# Tuning a minibinder against Cys-tRNA(Pro)/Cys-tRNA(Cys) deacylase

This site on Cys-tRNA(Pro)/Cys-tRNA(Cys) deacylase poses a problem of mixed chemistry. It is built mostly from loops, with a helical stretch alongside, and its hydrophobic side chains lie among polar groups and exposed backbone. A binder has to cover the nonpolar surface while compensating for the hydrogen bonds to water that polar groups lose on burial.

Target sequence: MKKTNAMRILDSKKIAYDEIEYDTSKGISGVDVAISTGENPANVYKTLVTYSKDKEYFVFVVPVGCELDLKKAANVAKTKKIDMLPQKELLNLTGYVHGGCSPIGMKKLFKTFIDISAKGKEYIFVSGGKVGLQVKINPDDILKVTNVKYEDIVK

Starting sequence of the 93-residue helical minibinder: SLERKQKIMRKKFDKFFDEQEDLDKKEFEGLKESLLQILDATMAENQLDPEEAEKQYVEASENNLDLSEENMKAVRKFGKVVGKEMKKLLKNQ

Predicted starting complex, target first:
Amino acid sequence: MKKTNAMRILDSKKIAYDEIEYDTSKGISGVDVAISTGENPANVYKTLVTYSKDKEYFVFVVPVGCELDLKKAANVAKTKKIDMLPQKELLNLTGYVHGGCSPIGMKKLFKTFIDISAKGKEYIFVSGGKVGLQVKINPDDILKVTNVKYEDIVK
Amino acid sequence: SLERKQKIMRKKFDKFFDEQEDLDKKEFEGLKESLLQILDATMAENQLDPEEAEKQYVEASENNLDLSEENMKAVRKFGKVVGKEMKKLLKNQ
Repeated sequence: MKKTNAMRILDSKKIAYDEIEYDTSKGISGVDVAISTGENPANVYKTLVTYSKDKEYFVFVVPVGCELDLKKAANVAKTKKIDMLPQKELLNLTGYVHGGCSPIGMKKLFKTFIDISAKGKEYIFVSGGKVGLQVKINPDDILKVTNVKYEDIVK
Repeated sequence: SLERKQKIMRKKFDKFFDEQEDLDKKEFEGLKESLLQILDATMAENQLDPEEAEKQYVEASENNLDLSEENMKAVRKFGKVVGKEMKKLLKNQ
């Protein structure tokens, strides 16, 4: 498999991770991914991209079974209101497609928040930067490769 | 309009891949919407550059989708269709 930008960054920083491929034929939603990998959904995280009216972008990493709380998200991002990025804008903005969006290795460094539920876990699963690919990684190591904070951001 | 051109190209996509006999069809159906998202984004980014559109479509598909070799081979062939059909669409403006 050709290495993704997320993997190249992790390799360059000598950060340990496991590659987990999954069957995409039964769906590519975060819950579908947890089922396909056989992993506890509480340890599988989805990456959500949002924007403010001033065209500032914010990234939120939350458990696949949870919903991002847009009011909490706006508060931690220090903006009045944020909305979910339209799916059609994702590839050109981040370099990733829906279902393959990693918090690691986007085209630009965006302000990123990981839900507080990840703090203290030995590992979580996030997209490896392709549809069909997850990485198993210590969430603290994500902090080493992007400017990320743990925050309470789910409903 | 971009939306009209995207609709035309999605129709070309469906026809092209319906004719491919060597696909891993289960994998293809799981990744079809992703391939269509890449097509729409490629056209939006390269409205005036058919050669760059072909290149971007193939590279984005290979970089963003965990495709088997048989399906990636078909994607590369469709990349040439993207370039060819965008040249036609530019002439008709």

Every structure and binding outcome here comes from computation rather than experiment. Each variant is made from, and compared with, the best design so far, called the parent sequence. All replacements are in the binder.

## 1. L31H

Binder L31, in helix 2, rests against target T24 and V131. The predicted annotation for L31H is affinity-neutral.

The histidine keeps both partners, and contacts appear elsewhere, including a hydrogen bond from the binder G30 backbone to target T24. Its ring seems able to cover the same surface as leucine, with no net advantage. The parent sequence keeps L31.

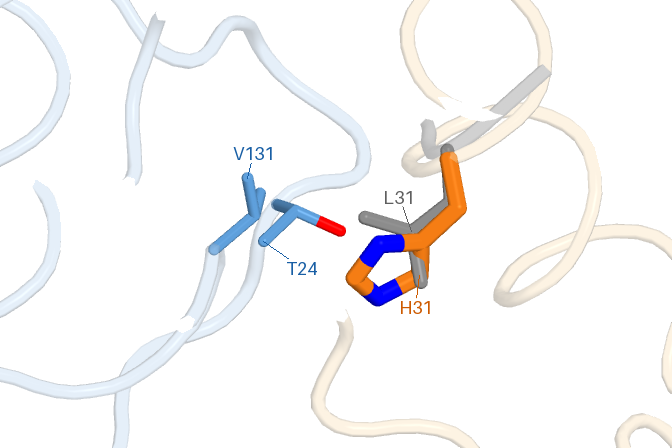
L31H beside target T24 and V131, with the old side chain gray, the new one orange and target residues blue. Throughout, dashed lines are the polar contacts of just the one model drawn; the discussion ignores those that don't recur across predictions.

## 2. S34A, N64L and V82I

Binder S34, in helix 2, grazes target I28, H98 and V131. Binder N64, in helix 3, lies against target V97 and shares a backbone hydrogen bond with V131, while binder V82, in helix 4, has no lasting target contact. The bottom line on these replacements is poorer predicted binding.

Binder L64 keeps the backbone bond but loses target V97, A34 makes only marginal contact, and I82 stays off the interface. The hydrogen bond from binder E45 to target N92 also goes. Lost packing at position 64 may contribute, but the effects cannot be separated, and none of the replacements is kept.

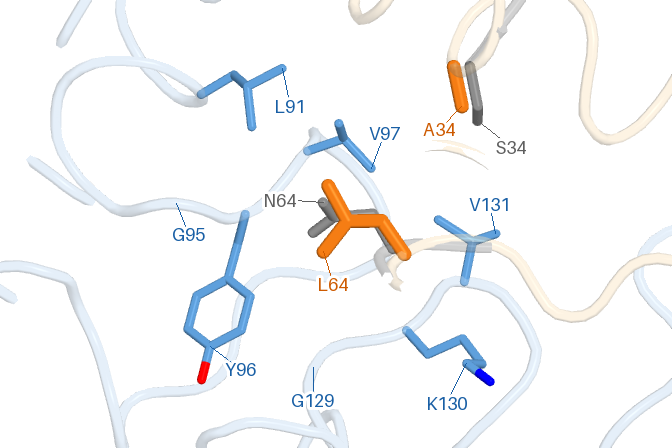
N64L and S34A with target L91, G95, V97 and V131.

## 3. Y57F

Binder Y57, in helix 3, makes no persistent contact with the target. Scoring Y57F suggests better predicted binding.

The phenylalanine makes none either, so the contacts do not explain the gain. Removing the hydroxyl might improve the binder's internal packing. Y57F enters the parent sequence.

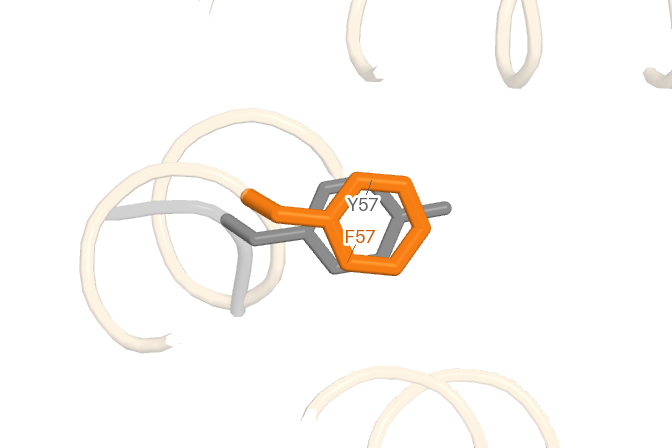
Y57F, with no target residue near enough to be drawn.

## 4. G30I

Binder G30, in helix 2, only skims target T24, S25 and I28. Once G30I is introduced, the design is predicted to become a much weaker binder.

The isoleucine presses against target T24 and S25, while neighboring binder L31 loses T24. Glycine probably lets the helix approach this loop closely, so a branched side chain may shift the fit even as it adds contacts. G30 stays.

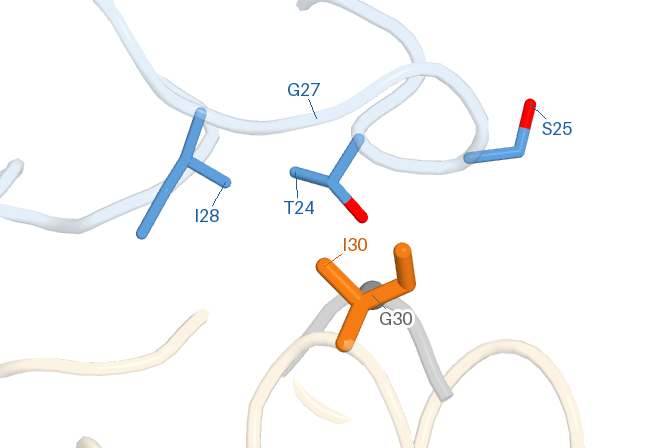
G30I with target T24, S25, G27 and I28.

## 5. N64K

Binder N64 contacts target V97 and pairs its backbone with that of V131. The binder is changed by N64K, and what follows for modelled binding is severe impairment.

The lysine preserves those contacts and reaches target G95, hydrogen bonding to its backbone, but binder E45 loses its hold on target N92. A plausible cost is fitting a long side chain, here also charged, into a space suited to a compact one. The variant is dropped.

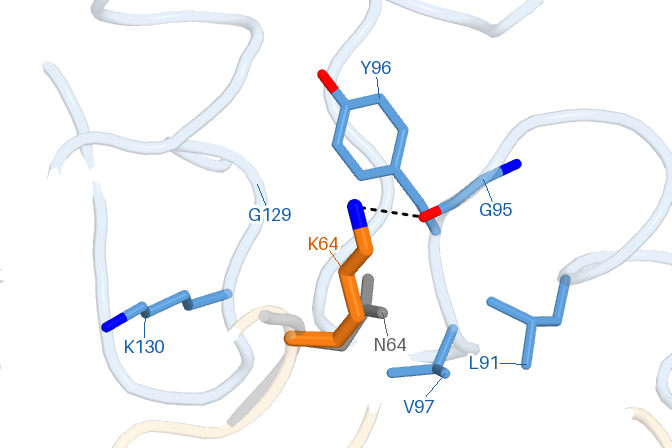
N64K with target L91, G95, Y96 and V97.

## 6. G30I, L31Y and N63Q

Binder G30 lies near target T24, S25 and I28, and binder L31 touches target T24 and V131. In helix 3, binder N63 hydrogen bonds to target K2. With the parent sequence as reference, predicted affinity after these replacements decreases sharply.

The isoleucine again meets target T24 and S25, the tyrosine retains only V131, and the glutamine gives up K2. The backbone bond between binder D66 and target V131 also disappears. G30I is very unfavorable alone and could account for the result, leaving the other effects uncertain. The parent sequence stands.

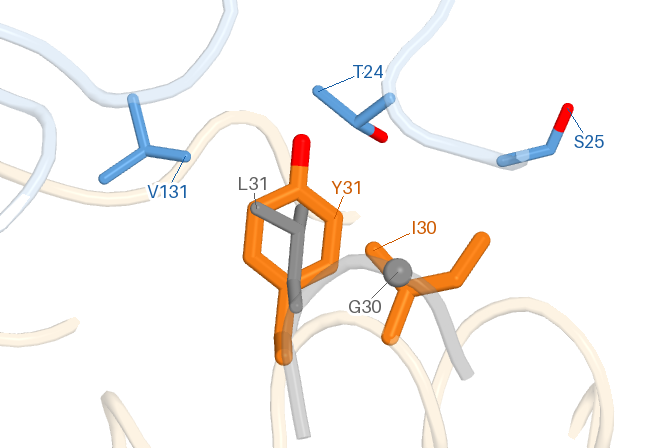
L31Y and G30I with target T24, S25 and V131.

## 7. D66Q

Binder D66, in the loop after helix 3, touches target G132, pairs with the V131 backbone and sits near the like-charged E21. The computed annotation for D66Q is affinity-neutral.

Glutamine removes the charge, keeps the backbone bond, touches target M1 and hydrogen bonds to E21 and K130. These additions may only repay the cost of ordering a longer side chain and displacing water. The replacement is not carried forward.

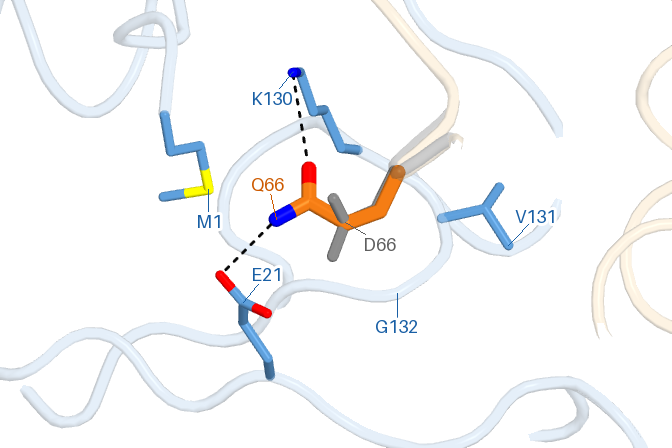
D66Q with target M1, E21, K130, V131 and G132.

## 8. S34L

Binder S34 has only glancing contact with target I28, H98 and V131. The bottom line on S34L is poorer modelled binding.

Leucine engages these residues more fully, but binder L31 loses target T24 and V131, and binder E45 loses its hydrogen bond to target N92. The added hydrophobic bulk appears to come at the expense of a neighbor's packing. The parent sequence is unchanged.

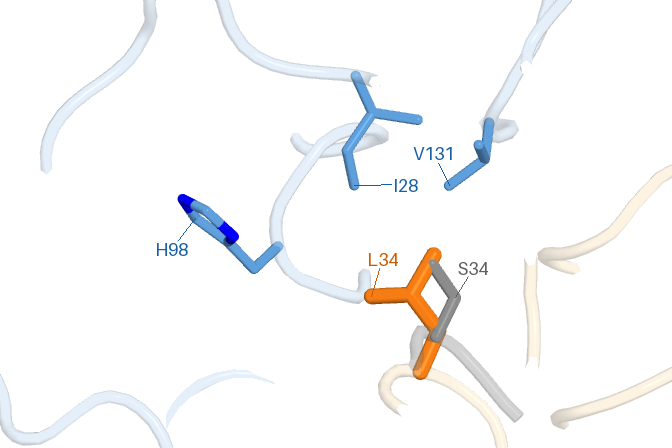
S34L with target I28, H98 and V131.

## 9. G30Y

Binder G30 offers no side chain to the target loop bearing T24, S25 and I28. Scoring G30Y suggests far poorer predicted binding.

The ring lies against target T24 and S25, while binder K26 loses S25 and binder E45 no longer hydrogen bonds to target N92. Both branched and aromatic replacements fare badly here, which points to a shortage of room. Glycine is retained.

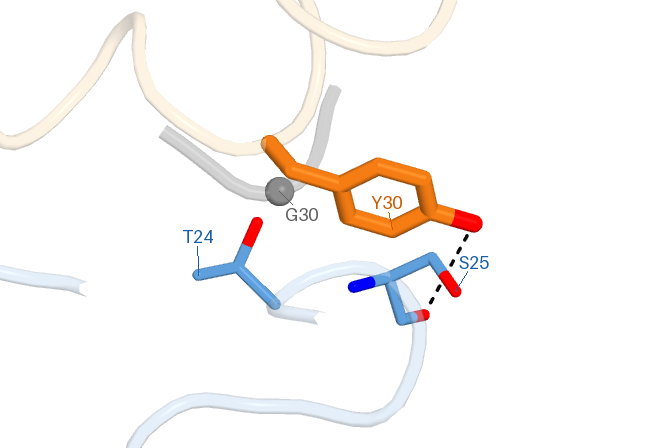
G30Y with target T24 and S25.

## 10. N64M

Binder N64 sets a short amide against target V97, next to its backbone bond with V131. Once N64M is introduced, the design is expected to bind much more weakly.

Methionine keeps these contacts and adds target L91 and G95, so the contacts alone do not explain the loss. Since uncharged methionine fares badly as lysine does, extra length or loss of the amide is a likelier common cause than charge. N64 stays.

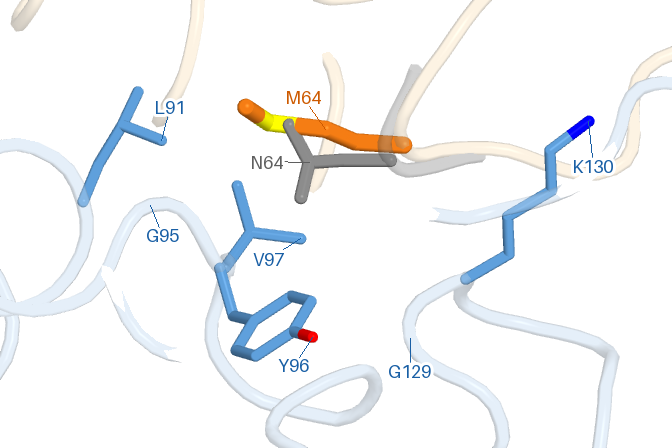
N64M with target L91, G95, Y96 and V97.

## 11. K26F, Q37G and A41Q

Along helix 2, binder K26, Q37 and A41 touch target S25, Q87 and L91, respectively. The binder is changed at all three positions, and what follows for predicted binding is impairment.

The phenylalanine scarcely reaches target S25, the glycine loses Q87, and the glutamine maintains contact with L91. The bond from binder E45 to target N92 is lost too. Reduced packing and glycine's tendency to loosen helices are possible causes, though no replacement is isolated. All are discarded.

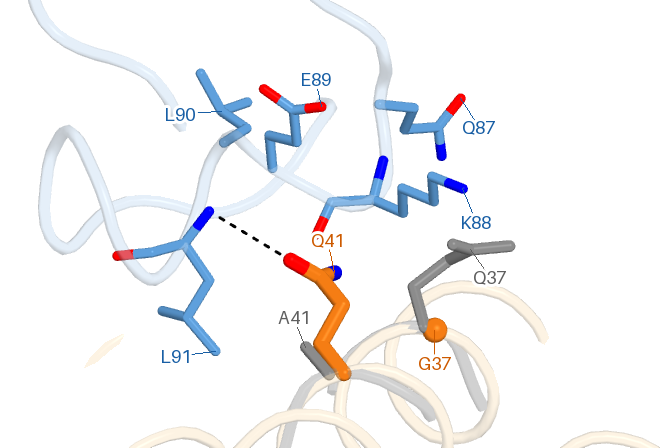
A41Q and Q37G with target Q87, K88, E89, L90 and L91.

## 12. S34Y

The small hydroxyl-bearing side chain of binder S34 sits just within reach of target I28, H98 and V131. Relative to the parent sequence, computed affinity following S34Y decreases greatly.

Tyrosine leans on target I28 and V131. As with leucine, binder L31 loses its partners and binder E45 its hydrogen bond. The larger side chain brings the larger penalty, consistent with crowding, and the variant is set aside.

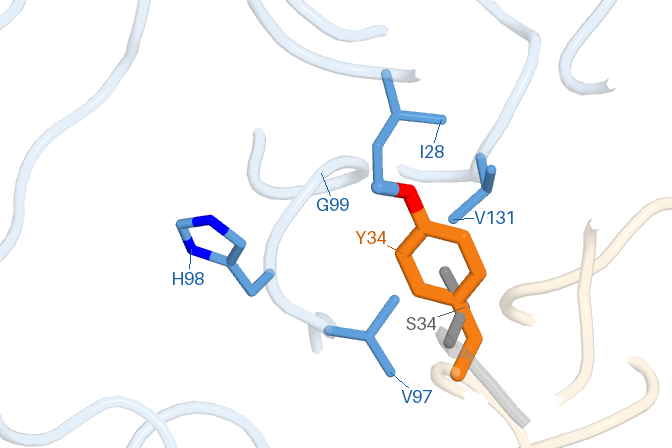
S34Y with target I28, V97, H98 and V131.

## 13. D66Y

Binder D66 contacts target G132 and the V131 backbone, with its carboxylate near that of E21. The predicted annotation for D66Y is affinity-reducing.

Tyrosine preserves the backbone bond, spreads over target M1, E21 and G132, and hydrogen bonds to E21. Nothing in these contacts accounts for the decline, although a rigid ring may be awkward for this loop to accommodate. The parent sequence stands.

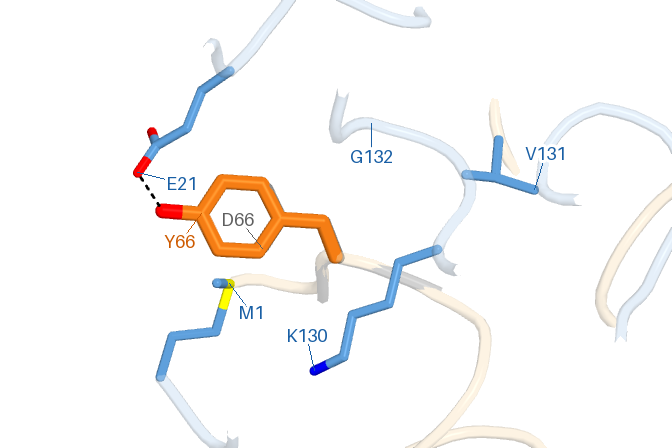
D66Y with target M1, E21, V131 and G132.

## 14. Q37E

Binder Q37, in helix 2, rests against target Q87. The bottom line on Q37E is improved predicted binding.

Glutamate contacts target V97 and H98 and hydrogen bonds to both the backbone and the side chain of H98. A carboxylate is a strong hydrogen bond acceptor, and it probably anchors the helix to this loop without adding bulk. Q37E joins Y57F in the parent sequence.

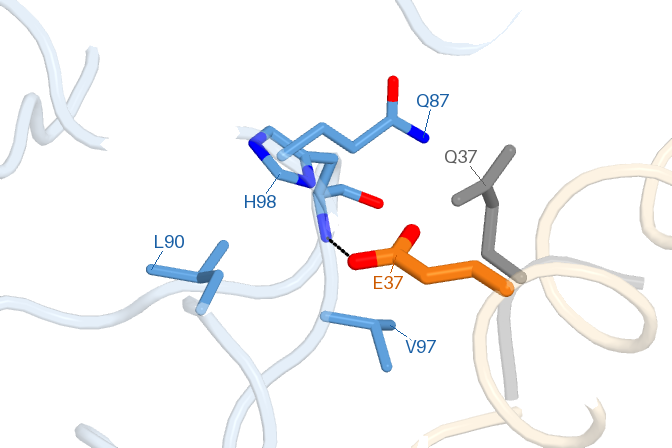
Q37E with target Q87, L90, V97 and H98.

## 15. L31Y, N64M and K77E

Binder L31 touches target T24 and V131. Binder N64 now hydrogen bonds to the target G95 backbone in addition to contacting V97 and V131, while binder K77, in helix 4, has no regular target partner. Scoring these replacements suggests much poorer modelled binding.

The tyrosine adds a hydrogen bond to the target V131 backbone, and the methionine trades the G95 bond for packing across L91, G95, Y96 and V97. Binder E37 loses its bond to the target H98 side chain, and binder I38 loses target L91. N64M is the likeliest cause, given its effect alone. Nothing is carried forward.

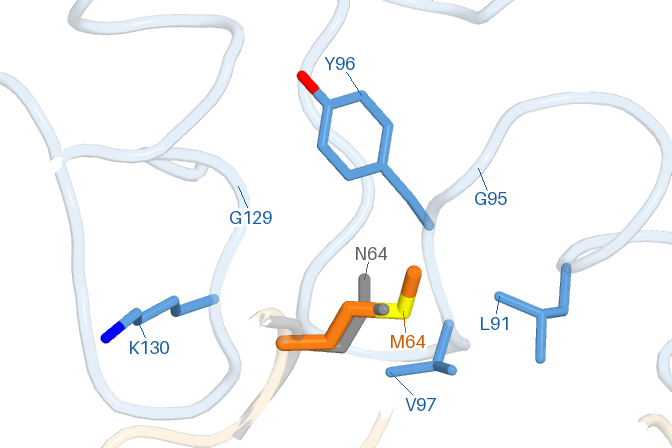
N64M with target L91, G95, Y96 and V97.

## 16. S34N, A60N and D66S

Binder S34 brushes target I28, H98 and V131, and binder A60, in helix 3, just reaches target L91. Binder D66 touches target M1 and pairs with the V131 backbone, close to E21. Once these replacements are introduced, the design is predicted to become a tighter binder.

Binder N34 hydrogen bonds to the target H98 backbone, although binder E37 stops packing against that residue. Binder N60 settles against target L91. Binder S66 loses target M1 but keeps the backbone pairing, adds a side-chain bond to the target V131 backbone and removes the charge near E21. Compact polar groups may satisfy the target backbone without crowding it, though no single replacement can be credited. All three are kept.

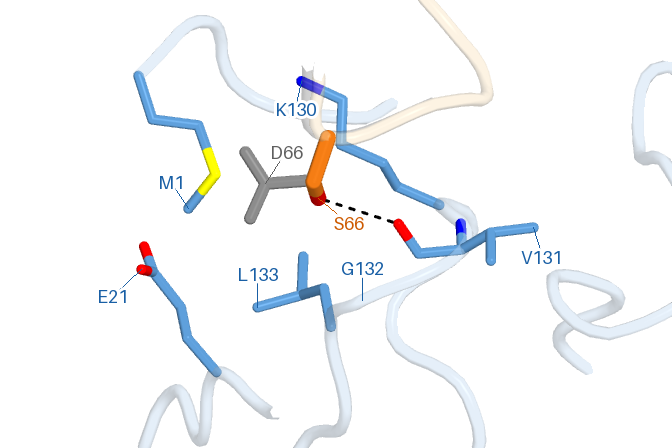
D66S with target M1, E21, K130, V131 and G132.

## The resulting design

Variant 16 is the best design overall. It carries S34N, Q37E, Y57F, A60N and D66S, and is predicted to bind far better than the start, with a confidently modelled interface.

Final sequence: SLERKQKIMRKKFDKFFDEQEDLDKKEFEGLKENLLEILDATMAENQLDPEEAEKQFVENSENNLSLSEENMKAVRKFGKVVGKEMKKLLKNQ

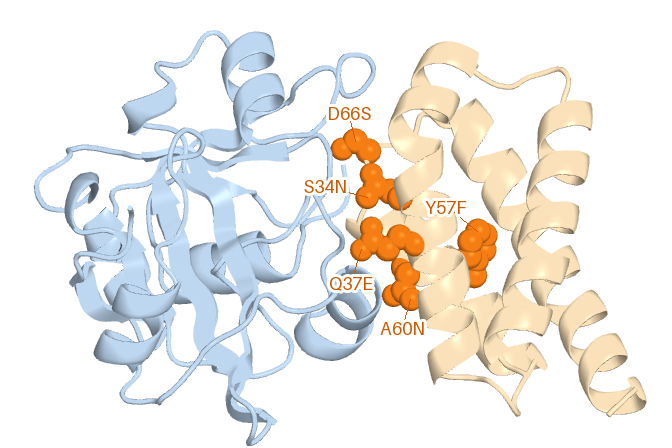
The whole final complex, with the target pale blue, the binder pale orange and side chains that differ from the start as orange spheres.

## What this target wants from a binder

The predictions favor modest hydrophobic packing surrounded by polar groups that reach the target backbone. Binder L31 and L65 cover target V131, binder I38 covers target L91 and V97, and binder A41 and N60 also meet L91. Histidine is tolerated at binder position 31. At the edges, binder K26, E45 and N63 meet target S25, N92 and K2, respectively.

The target backbone offers anchors at H98, which takes hydrogen bonds from binder N34 and E37, and at V131, which pairs with binder N64 and S66. Glutamate at binder position 37 is favored on its own, as is phenylalanine at 57, away from the contacts. Binder N34, N60 and S66 are supported only as a group.

The predictions favor keeping glycine at binder position 30 and asparagine at 64. They argue against bulk at 30, long side chains at 64, large hydrophobic or aromatic residues at 34 and tyrosine at 66. Such replacements often add contacts while lowering predicted affinity, so the preferred side chain is one that fits the available space and leaves its neighbors' packing largely intact.